# Mutating a nanobody against an alpha/beta hydrolase

The target was an alpha/beta hydrolase from Actinomycetes.

Target sequence: MIQRKDVQFRADGAVQLRGWLFLPDGPGPHPAITMAHGYAAAKEHGLEPFARAFAESGFVVLVHDHRGFGASDGRPRQDVDPWRQIADWRRATSFLESLPEV

Starting nanobody, numbered sequentially along the chain: QVQLVESGGGLVQAGGSLRLACIASGRLSDNYALAWFRQAPGKEREFVAAIDLSLGRSYYGESVKGRFTISRDNAKNTVYLQMNRLKPEDTAVYFCAAMNIEPRGKVLILEPEFWGQGTQVTVSS

The two are predicted to dock like this:
């Protein structure tokens, strides 16, 4: 069974974004997927079975909470800032590319 | 702009079958996946199944694996969910979603972009 690992990574403005990492079995390098809740919600909003399905197919999967939501830092809470989310996506992809399994 | 319309929901006895359809109005390129989610009363929305439009790979949540089958038509505008051996626990509103797949280097970004209004499935004892 693929383990769900709690992870965090630094984003702009001294904010830590937090999420779950799923590492597929077998030798790398693996392709990678990053995802987040797409509606004012948190990663617990039904994404774990989705992430596991991809990880079972050989992807390293990161599911993070957007800035201001769930376990991630950020103020104000539950405020959607599209420009910062674009930068946050870049940080999430960089985090994944830094992993030895990718 | 893409609109998703679900159909095929209804009332069915336990052990029965239903087939849901999700019809996309407009064009979805190969860089999308279509997915089904469901939400039972008082519960969080839960992933059910997905199919990518490029390779046609399908993915299932553990609770439905072996009972549900996701498929697409040749035009890639309609995705079906065949639900067999239905249980009362499958009672929920079923939503279709279009998930944008954006390549960024070695990483794919998956983001829900469009949602349907949902269709009710009720499984009675």
């Amino acid at each position: 069974m693929i383990q769900r690992k709690d992870v965090q990574f630094r984003a702009d403005g001294a904010v830590q974004l937090r999420g779950w990492l799923f590492l597929p079995d077998g030798p790398g390098p693996h392709p990678a997927i990053t995802m987040a809740h797409g509606y004012a919600a948190a990663k617990e909003h039904g994404l774990e079975p989705f992430a596991r399905a991809f990880a079972e197919s050989g992807f390293v999967v990161l599911v993070h909470d957007h800035r201001g939501f769930g376990a991630s830092d950020g103020r104000p809470r539950q405020d959607v800032d599209p420009w910062r989310q674009i930068a946050d996506w870049r940080r999430a992809t960089s985090f994944l590319e830094s992993l030895p399994e990718v | 702009q893409v609109q998703l319309v679900e159909s095929g929901g209804g009332l069915v006895q336990a052990g029965g079958s239903l087939r849901l359809a999700c019809i996309a109005s407009g064009r979805l390129s190969d860089n999308y996946a279509l997915a089904w989610f469901r939400q039972a009363p008082g519960k969080e929305r839960e992933f059910v199944a997905a199919i990518d439009l490029s390779l046609g790979r399908s993915y299932y949540g553990e609770s439905v694996k072996g009972r549900f089958t996701i498929s697409r038509d040749n035009a890639k505008n309609t995705v079906y969910l065949q639900m067999n051996r239905l249980k009362p626990e499958d009672t929920a509103v079923y939503f279709c979603a279009a998930m944008n797949i954006e390549p960024r280097g070695k990483v794919l970004i998956l983001e829900p972009e469009f949602w349907g209004q949902g269709t009710q499935v009720t499984v009675s004892s």

All structures and binding outcomes here were computed from predicted interfaces, not measured.

## Trial 1: I109P

With I109P in the binder's CDR3, predicted affinity fell sharply, so the starting design remained the template, the best design so far. I109 had packed against target T34, W89 and T93, but the variant could not be placed reliably. Proline restricts the backbone and lacks an amide hydrogen, so it probably disrupted a stretch that paired with a target strand.

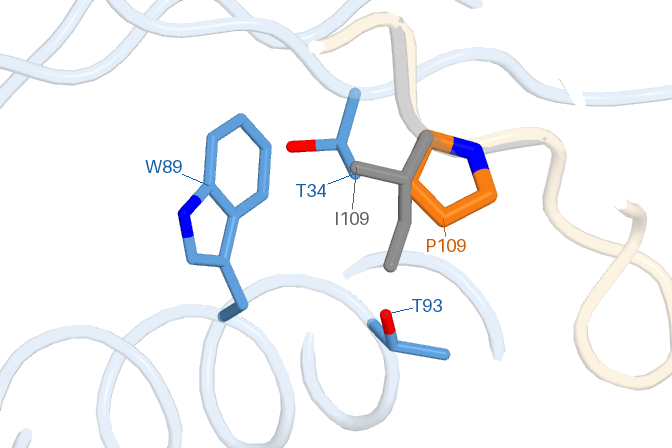
I109P is shown near target T34, W89 and T93, with the old side chain gray, the new one orange and target residues blue. The close-ups each come from a single predicted structure, whose polar contacts are dashed; a bond that most other predictions lack is treated as absent in the text.

## Trial 2: G105K

G105K, also in CDR3, lowered predicted affinity and was dropped. Both glycine and lysine only grazed target E97, so the contacts did not explain the loss. The loop may have needed glycine's backbone freedom.

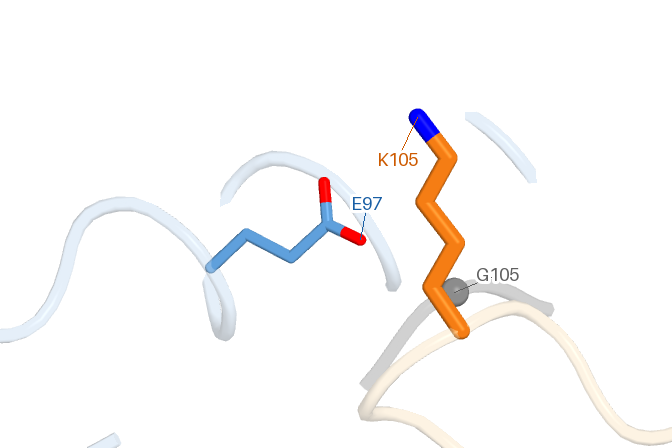
G105K is shown beside target E97.

## Trial 3: R104K and G105L

Combining R104K and G105L in CDR3 brought a steep fall in predicted affinity. Binder R104 had sat near the like-charged target R90, and G105 had brushed target E97. The rejected variant had no dependable binding pose. Lysine preserved the positive charge, and losing glycine may again have strained the loop, but the two effects could not be separated.

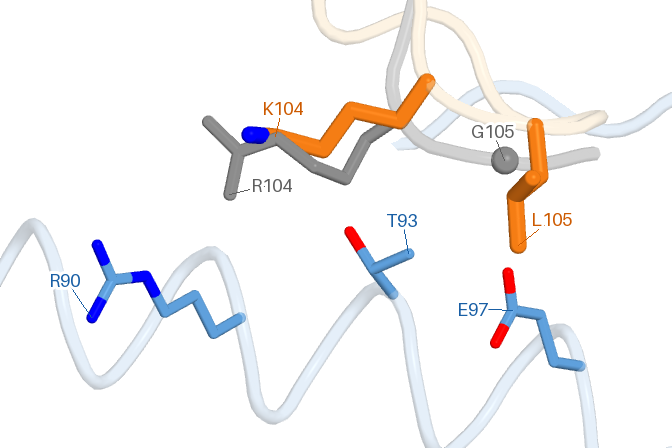
R104K and G105L are shown with target R90, T93 and E97.

## Trial 4: A33L and L108F

Predicted affinity rose with A33L in CDR1 and L108F in CDR3, and this variant became the template. Binder A33 had made no consistent contact, whereas leucine reached target F54. At binder position 108, phenylalanine kept the backbone hydrogen bonds to target A32 and T34, while its packing shifted from target I33 to target F59. The larger hydrophobic side chains plausibly covered this nonpolar surface better, though neither was tested alone.

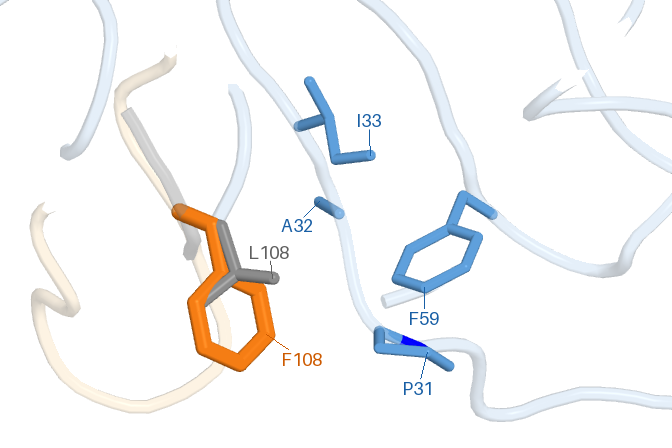
L108F is shown with target P31, A32, I33 and F59.

## Trial 5: K106R and V107I

The CDR3 pair K106R and V107I raised predicted affinity and was carried forward. Arginine kept the backbone pairing with target A32 and, where lysine had packed on target V102, hydrogen-bonded to the backbones of target H30 and V102. Its guanidinium group is well suited to donating such bonds.

Isoleucine retained valine's packing on target T93, L96 and E97, though not on A32 and T34 in this model. Nearby, binder I109 picked up contact with target T93, while binder E111 lost its hydrogen bond to target W89. The gain could be credited only to the pair.

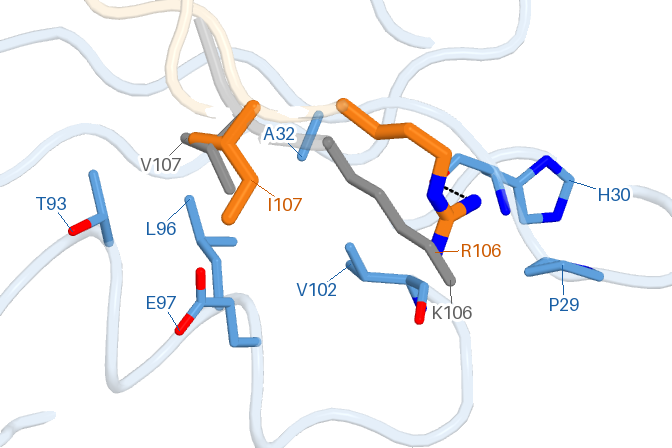
K106R and V107I are shown with target P29, H30, A32, T93, L96, E97 and V102.

## Trial 6: L33P

L33P in CDR1 cut predicted affinity sharply, and the template kept leucine. That leucine had packed against target F50 and F54, while proline made no lasting contact. The loss probably reflected proline's short reach, perhaps compounded by distortion of the CDR1 backbone.

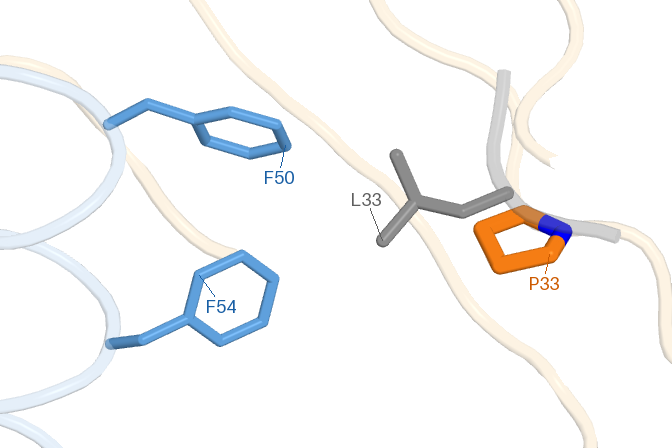
L33P is shown near target F50 and F54.

## Trial 7: I107L

Predicted affinity dropped steeply with I107L in CDR3, which was discarded. Leucine still touched target T93 and L96 but lost E97, and binder L110 came away from target I33. Since leucine and isoleucine are the same size, shape was the likely cause. Isoleucine and valine branch at the beta carbon, which favors the extended backbone used in strand pairing.

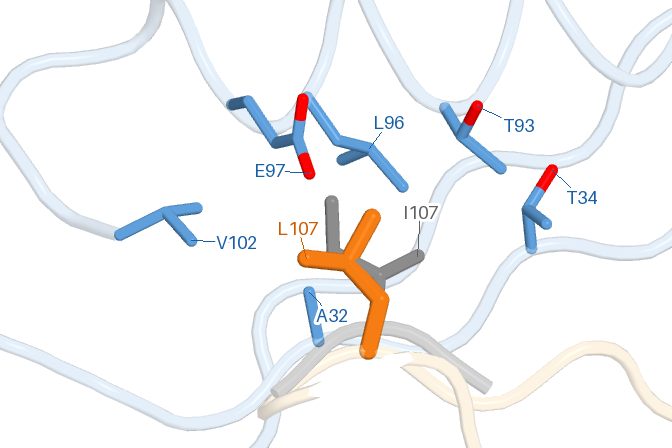
I107L is shown with target A32, T34, T93, L96, E97 and V102.

## Trial 8: L33Y and F108H

L33Y in CDR1 together with F108H in CDR3 produced a large fall in predicted affinity, leaving the template unchanged. Tyrosine kept contact with target F54 but lost F50. Histidine preserved the backbone bonds to target A32 and T34 but no longer packed on target F59. Both mutations brought polar groups to a hydrophobic surface, and either could have been responsible.

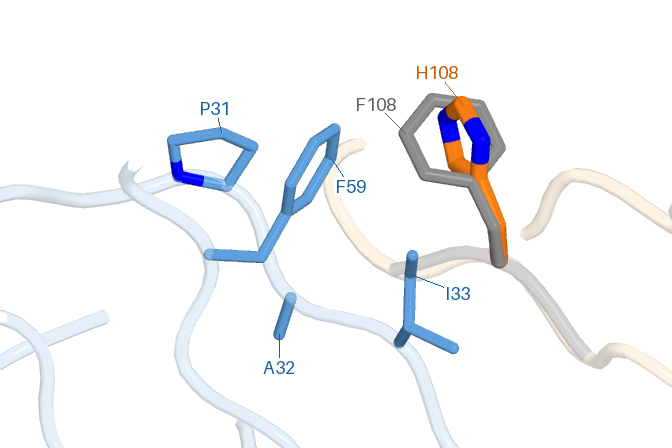
F108H is shown with target P31, A32, I33 and F59.

## Trial 9: L33P and L110K

With L33P in CDR1 and L110K in CDR3, predicted affinity plunged and the variant was set aside. No trustworthy pose emerged. In the template, binder L33 had touched target F50 and F54, while L110 had packed among target I33, M35, F50 and F54 and paired with the backbone of T34. Burying a charge there would probably be costly, but L33P had already been damaging alone, so lysine's share was uncertain.

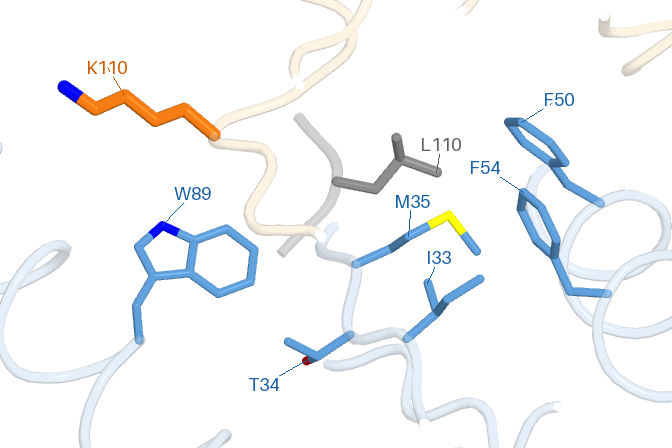
L110K, laid onto the earlier design's pose, is shown with target I33, T34, M35, F50, F54 and W89.

## Trial 10: I107L and F108P

I107L and F108P in CDR3 sent predicted affinity far below the template's and were not kept. This time leucine contacted target A32, T93, L96 and E97. Proline traded target F59 for I33 and kept the backbone bond to T34, but lost the one to A32, as might be expected without an amide hydrogen. Farther away, binder F37 and A50 left target F50, and binder Y59 left target S57. Because I107L was harmful alone, the fall could not be assigned to proline.

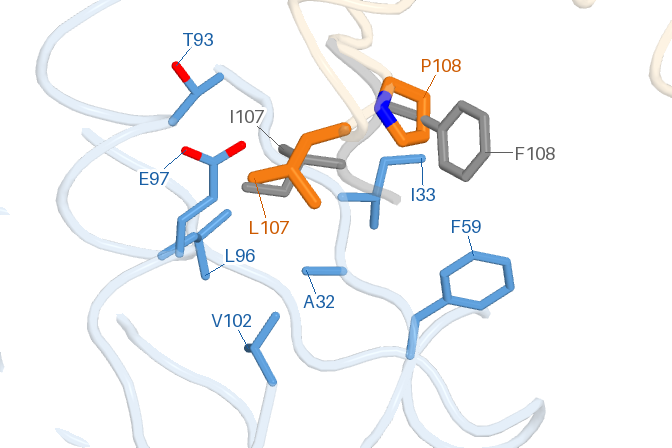
I107L and F108P are shown with target A32, I33, F59, T93, L96, E97 and V102.

## Trial 11: I109T

Predicted affinity fell with I109T in CDR3, so isoleucine stayed. Threonine still packed on target T34 and W89 but missed T93, and binder A50 lost target F50. Threonine shares isoleucine's branching but is smaller and more polar, and probably filled the site less well.

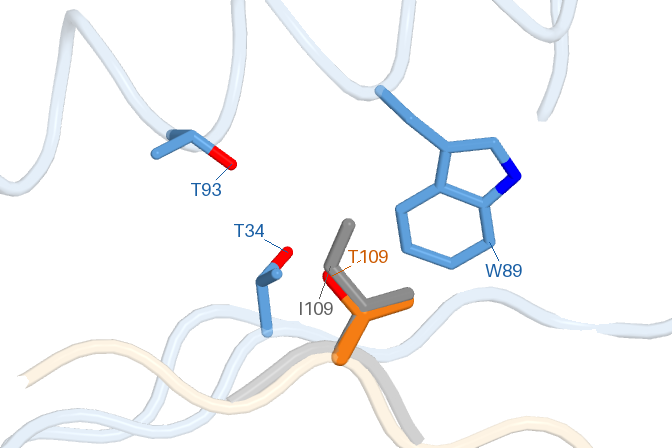
I109T is shown with target T34, W89 and T93.

## Trial 12: R57I and I109L

Pairing R57I in CDR2 with I109L in CDR3 reduced predicted affinity, and neither was retained. Binder R57 had lightly touched target S57, whereas isoleucine found no stable partner. Like threonine before it, L109 held target T34 and W89 but lost T93. This suggested that isoleucine's shape mattered at 109, although R57I may have contributed.

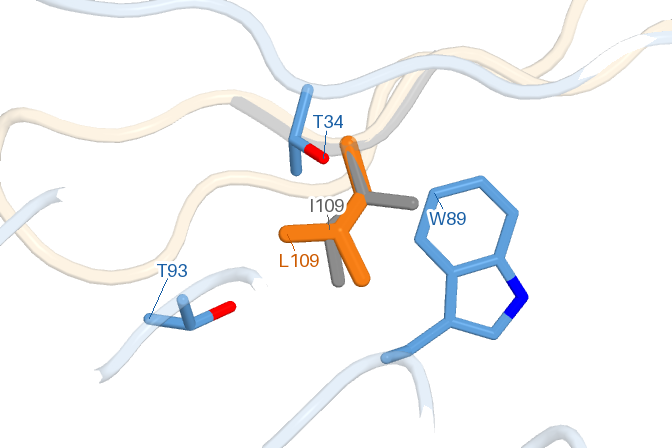
I109L is shown with target T34, W89 and T93.

## Trial 13: M99Y

M99Y in CDR3 increased predicted affinity, giving a new template. Both methionine and tyrosine packed on target F50, but a rigid aromatic ring may have matched that phenylalanine better than a flexible chain did. Elsewhere, binder framework residue R45 gained a backbone hydrogen bond to target G46, while binder L110 lost contact with target F50.

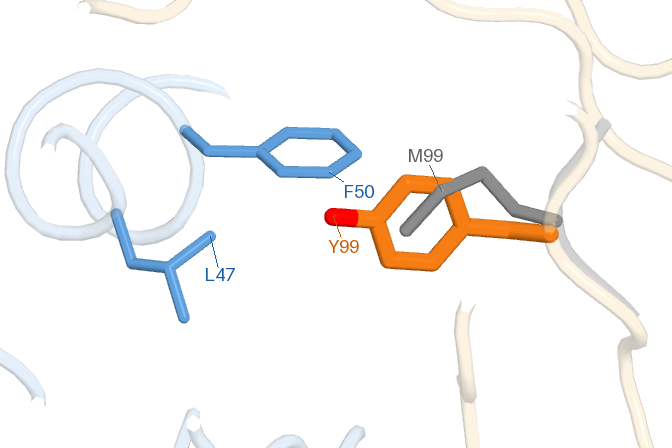
M99Y is shown with target L47 and F50.

## Trial 14: Y59A

Y59A in CDR2 caused a large drop in predicted affinity and was rejected. The tyrosine had lain across target A53, F54 and S57, whereas alanine only skimmed A53. Binder A50 also lost target F50, and binder R57 lost a hydrogen bond to the backbone of target S57. The broad ring apparently both covered this helix face and steadied neighboring contacts.

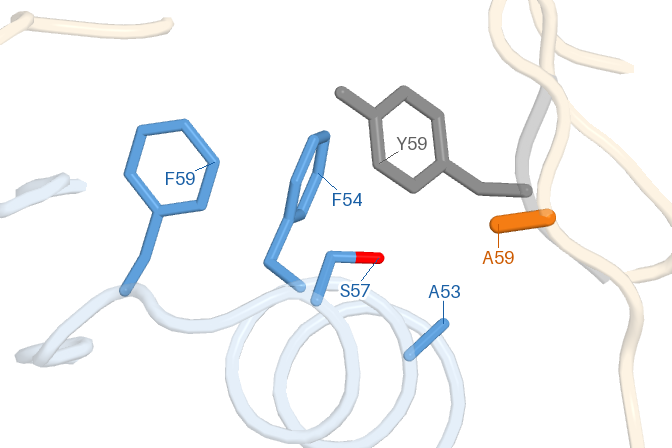
Binder Y59A is shown with target A53, F54, S57 and F59.

## Trial 15: L33N and F108M

Predicted affinity fell steeply with L33N in CDR1 and F108M in CDR3, and the template stood. Asparagine lost leucine's contacts with target F50 and F54. Methionine kept the backbone bonds and the packing on target F59, and added target I33. Binder L55 reached target F54 and F59, and L110 regained target F50, while binder R57 lost its bond to target S57.

The added contacts evidently did not compensate. Polar asparagine was a plausible cause, but it was not tested alone.

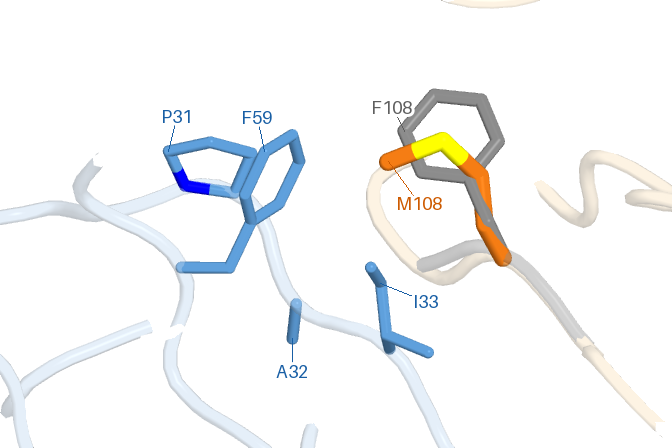
F108M is shown with target P31, A32, I33 and F59.

## Trial 16: Y99F and E111T

Y99F and E111T in CDR3 left predicted affinity about level, so the template was retained. Phenylalanine packed on target F50 as tyrosine had. Threonine still touched target W89 but lacked glutamate's hydrogen bond to it. The contacts of binder R45 with target G46 and of binder A50 with target F50 also disappeared. Unless opposing effects canceled, neither the tyrosine hydroxyl nor the glutamate's bond was essential.

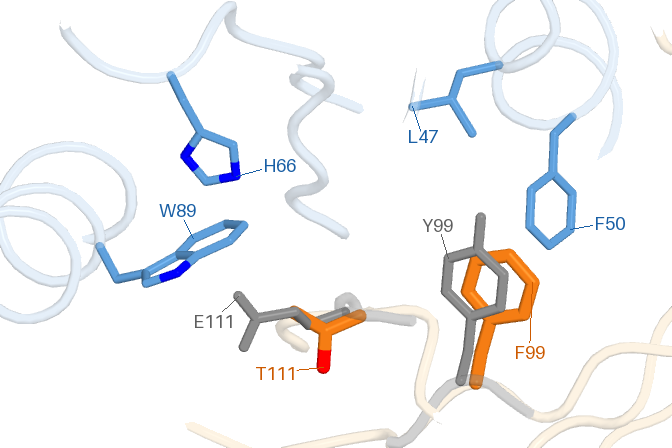
Y99F and E111T are shown with target L47, F50, H66 and W89.

## Trial 17: F108L and L110W

The CDR3 mutations F108L and L110W lowered predicted affinity greatly and were discarded. Both positions kept their backbone bonds, but L108 lost target F59. Tryptophan added target M35 and F50 to the I33 and F54 contacts that L110 had made. Meanwhile, binder R45, A50 and R57 lost their contacts with target G46, F50 and S57, respectively. The bulky indole may have pushed the partners out of alignment, though losing the ring at 108 could also have mattered.

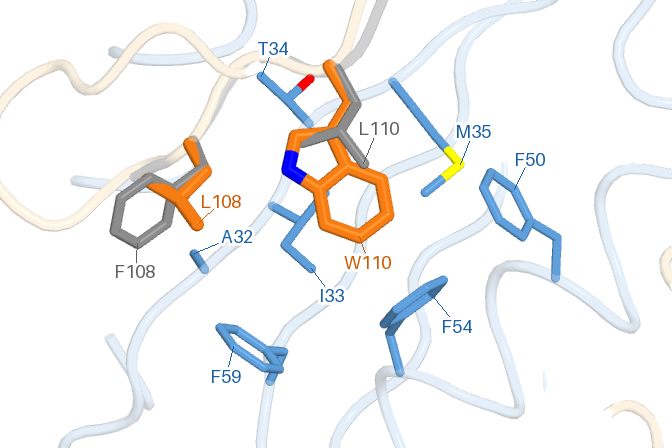
F108L and L110W are shown with target A32, I33, T34, M35, F50, F54 and F59.

## Trial 18: I107Y

I107Y in CDR3 gave a sharp decline in predicted affinity and was not adopted. Tyrosine kept target A32, T93 and E97 but lost L96, and binder A50 lost target F50. As with leucine, the result suggested that this site preferred a compact, beta-branched side chain.

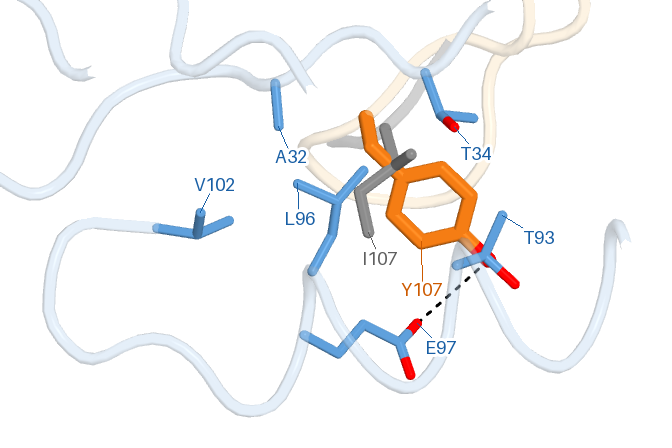
I107Y is shown with target A32, T34, T93, L96, E97 and V102.

## The best design

The template from trial 13 was best overall, carrying A33L, M99Y, K106R, V107I and L108F. Its predicted affinity was far above that of the starting design, and its interface was modelled with confidence.

Final sequence: QVQLVESGGGLVQAGGSLRLACIASGRLSDNYLLAWFRQAPGKEREFVAAIDLSLGRSYYGESVKGRFTISRDNAKNTVYLQMNRLKPEDTAVYFCAAYNIEPRGRIFILEPEFWGQGTQVTVSS

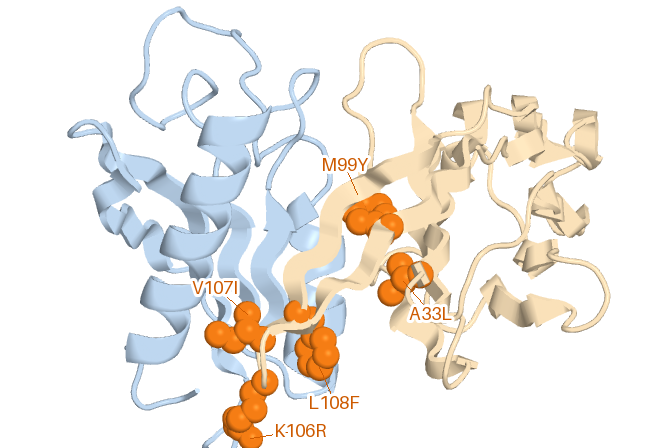
The final complex is shown with the target pale blue, the binder pale orange and side chains that differ from the start as orange spheres.

## What this target wants from a binder

The predictions favored an extended CDR3 whose positions 106, 108 and 110 paired with the backbone of target A32 and T34. On one face, isoleucines at binder 107 and 109 packed toward the target helix carrying W89, T93 and L96. On the other, binder F108 met target F59, and L110 met target I33 and F54. Arginine at 106 added a hydrogen bond to the backbone of target H30.

They also favored hydrophobic coverage of the helix bearing target F50 and F54, with leucine at binder 33 and aromatic rings at 59 and 99. Binder F37, F47 and A50 also packed on target F50, and K65 formed a salt bridge with target E56, but these positions were not varied. Position 111 appeared more tolerant.

The predictions argued against proline at binder 33 or 109, replacing G105, trimming Y59, leucine or tyrosine at 107, and threonine at 109. Polar residues at 33 or 108, and charge or extra bulk at 110, also looked unfavorable, though that evidence came only from paired mutations. Throughout, side-chain shape and preservation of the surrounding interface seemed to matter more than simply adding contacts.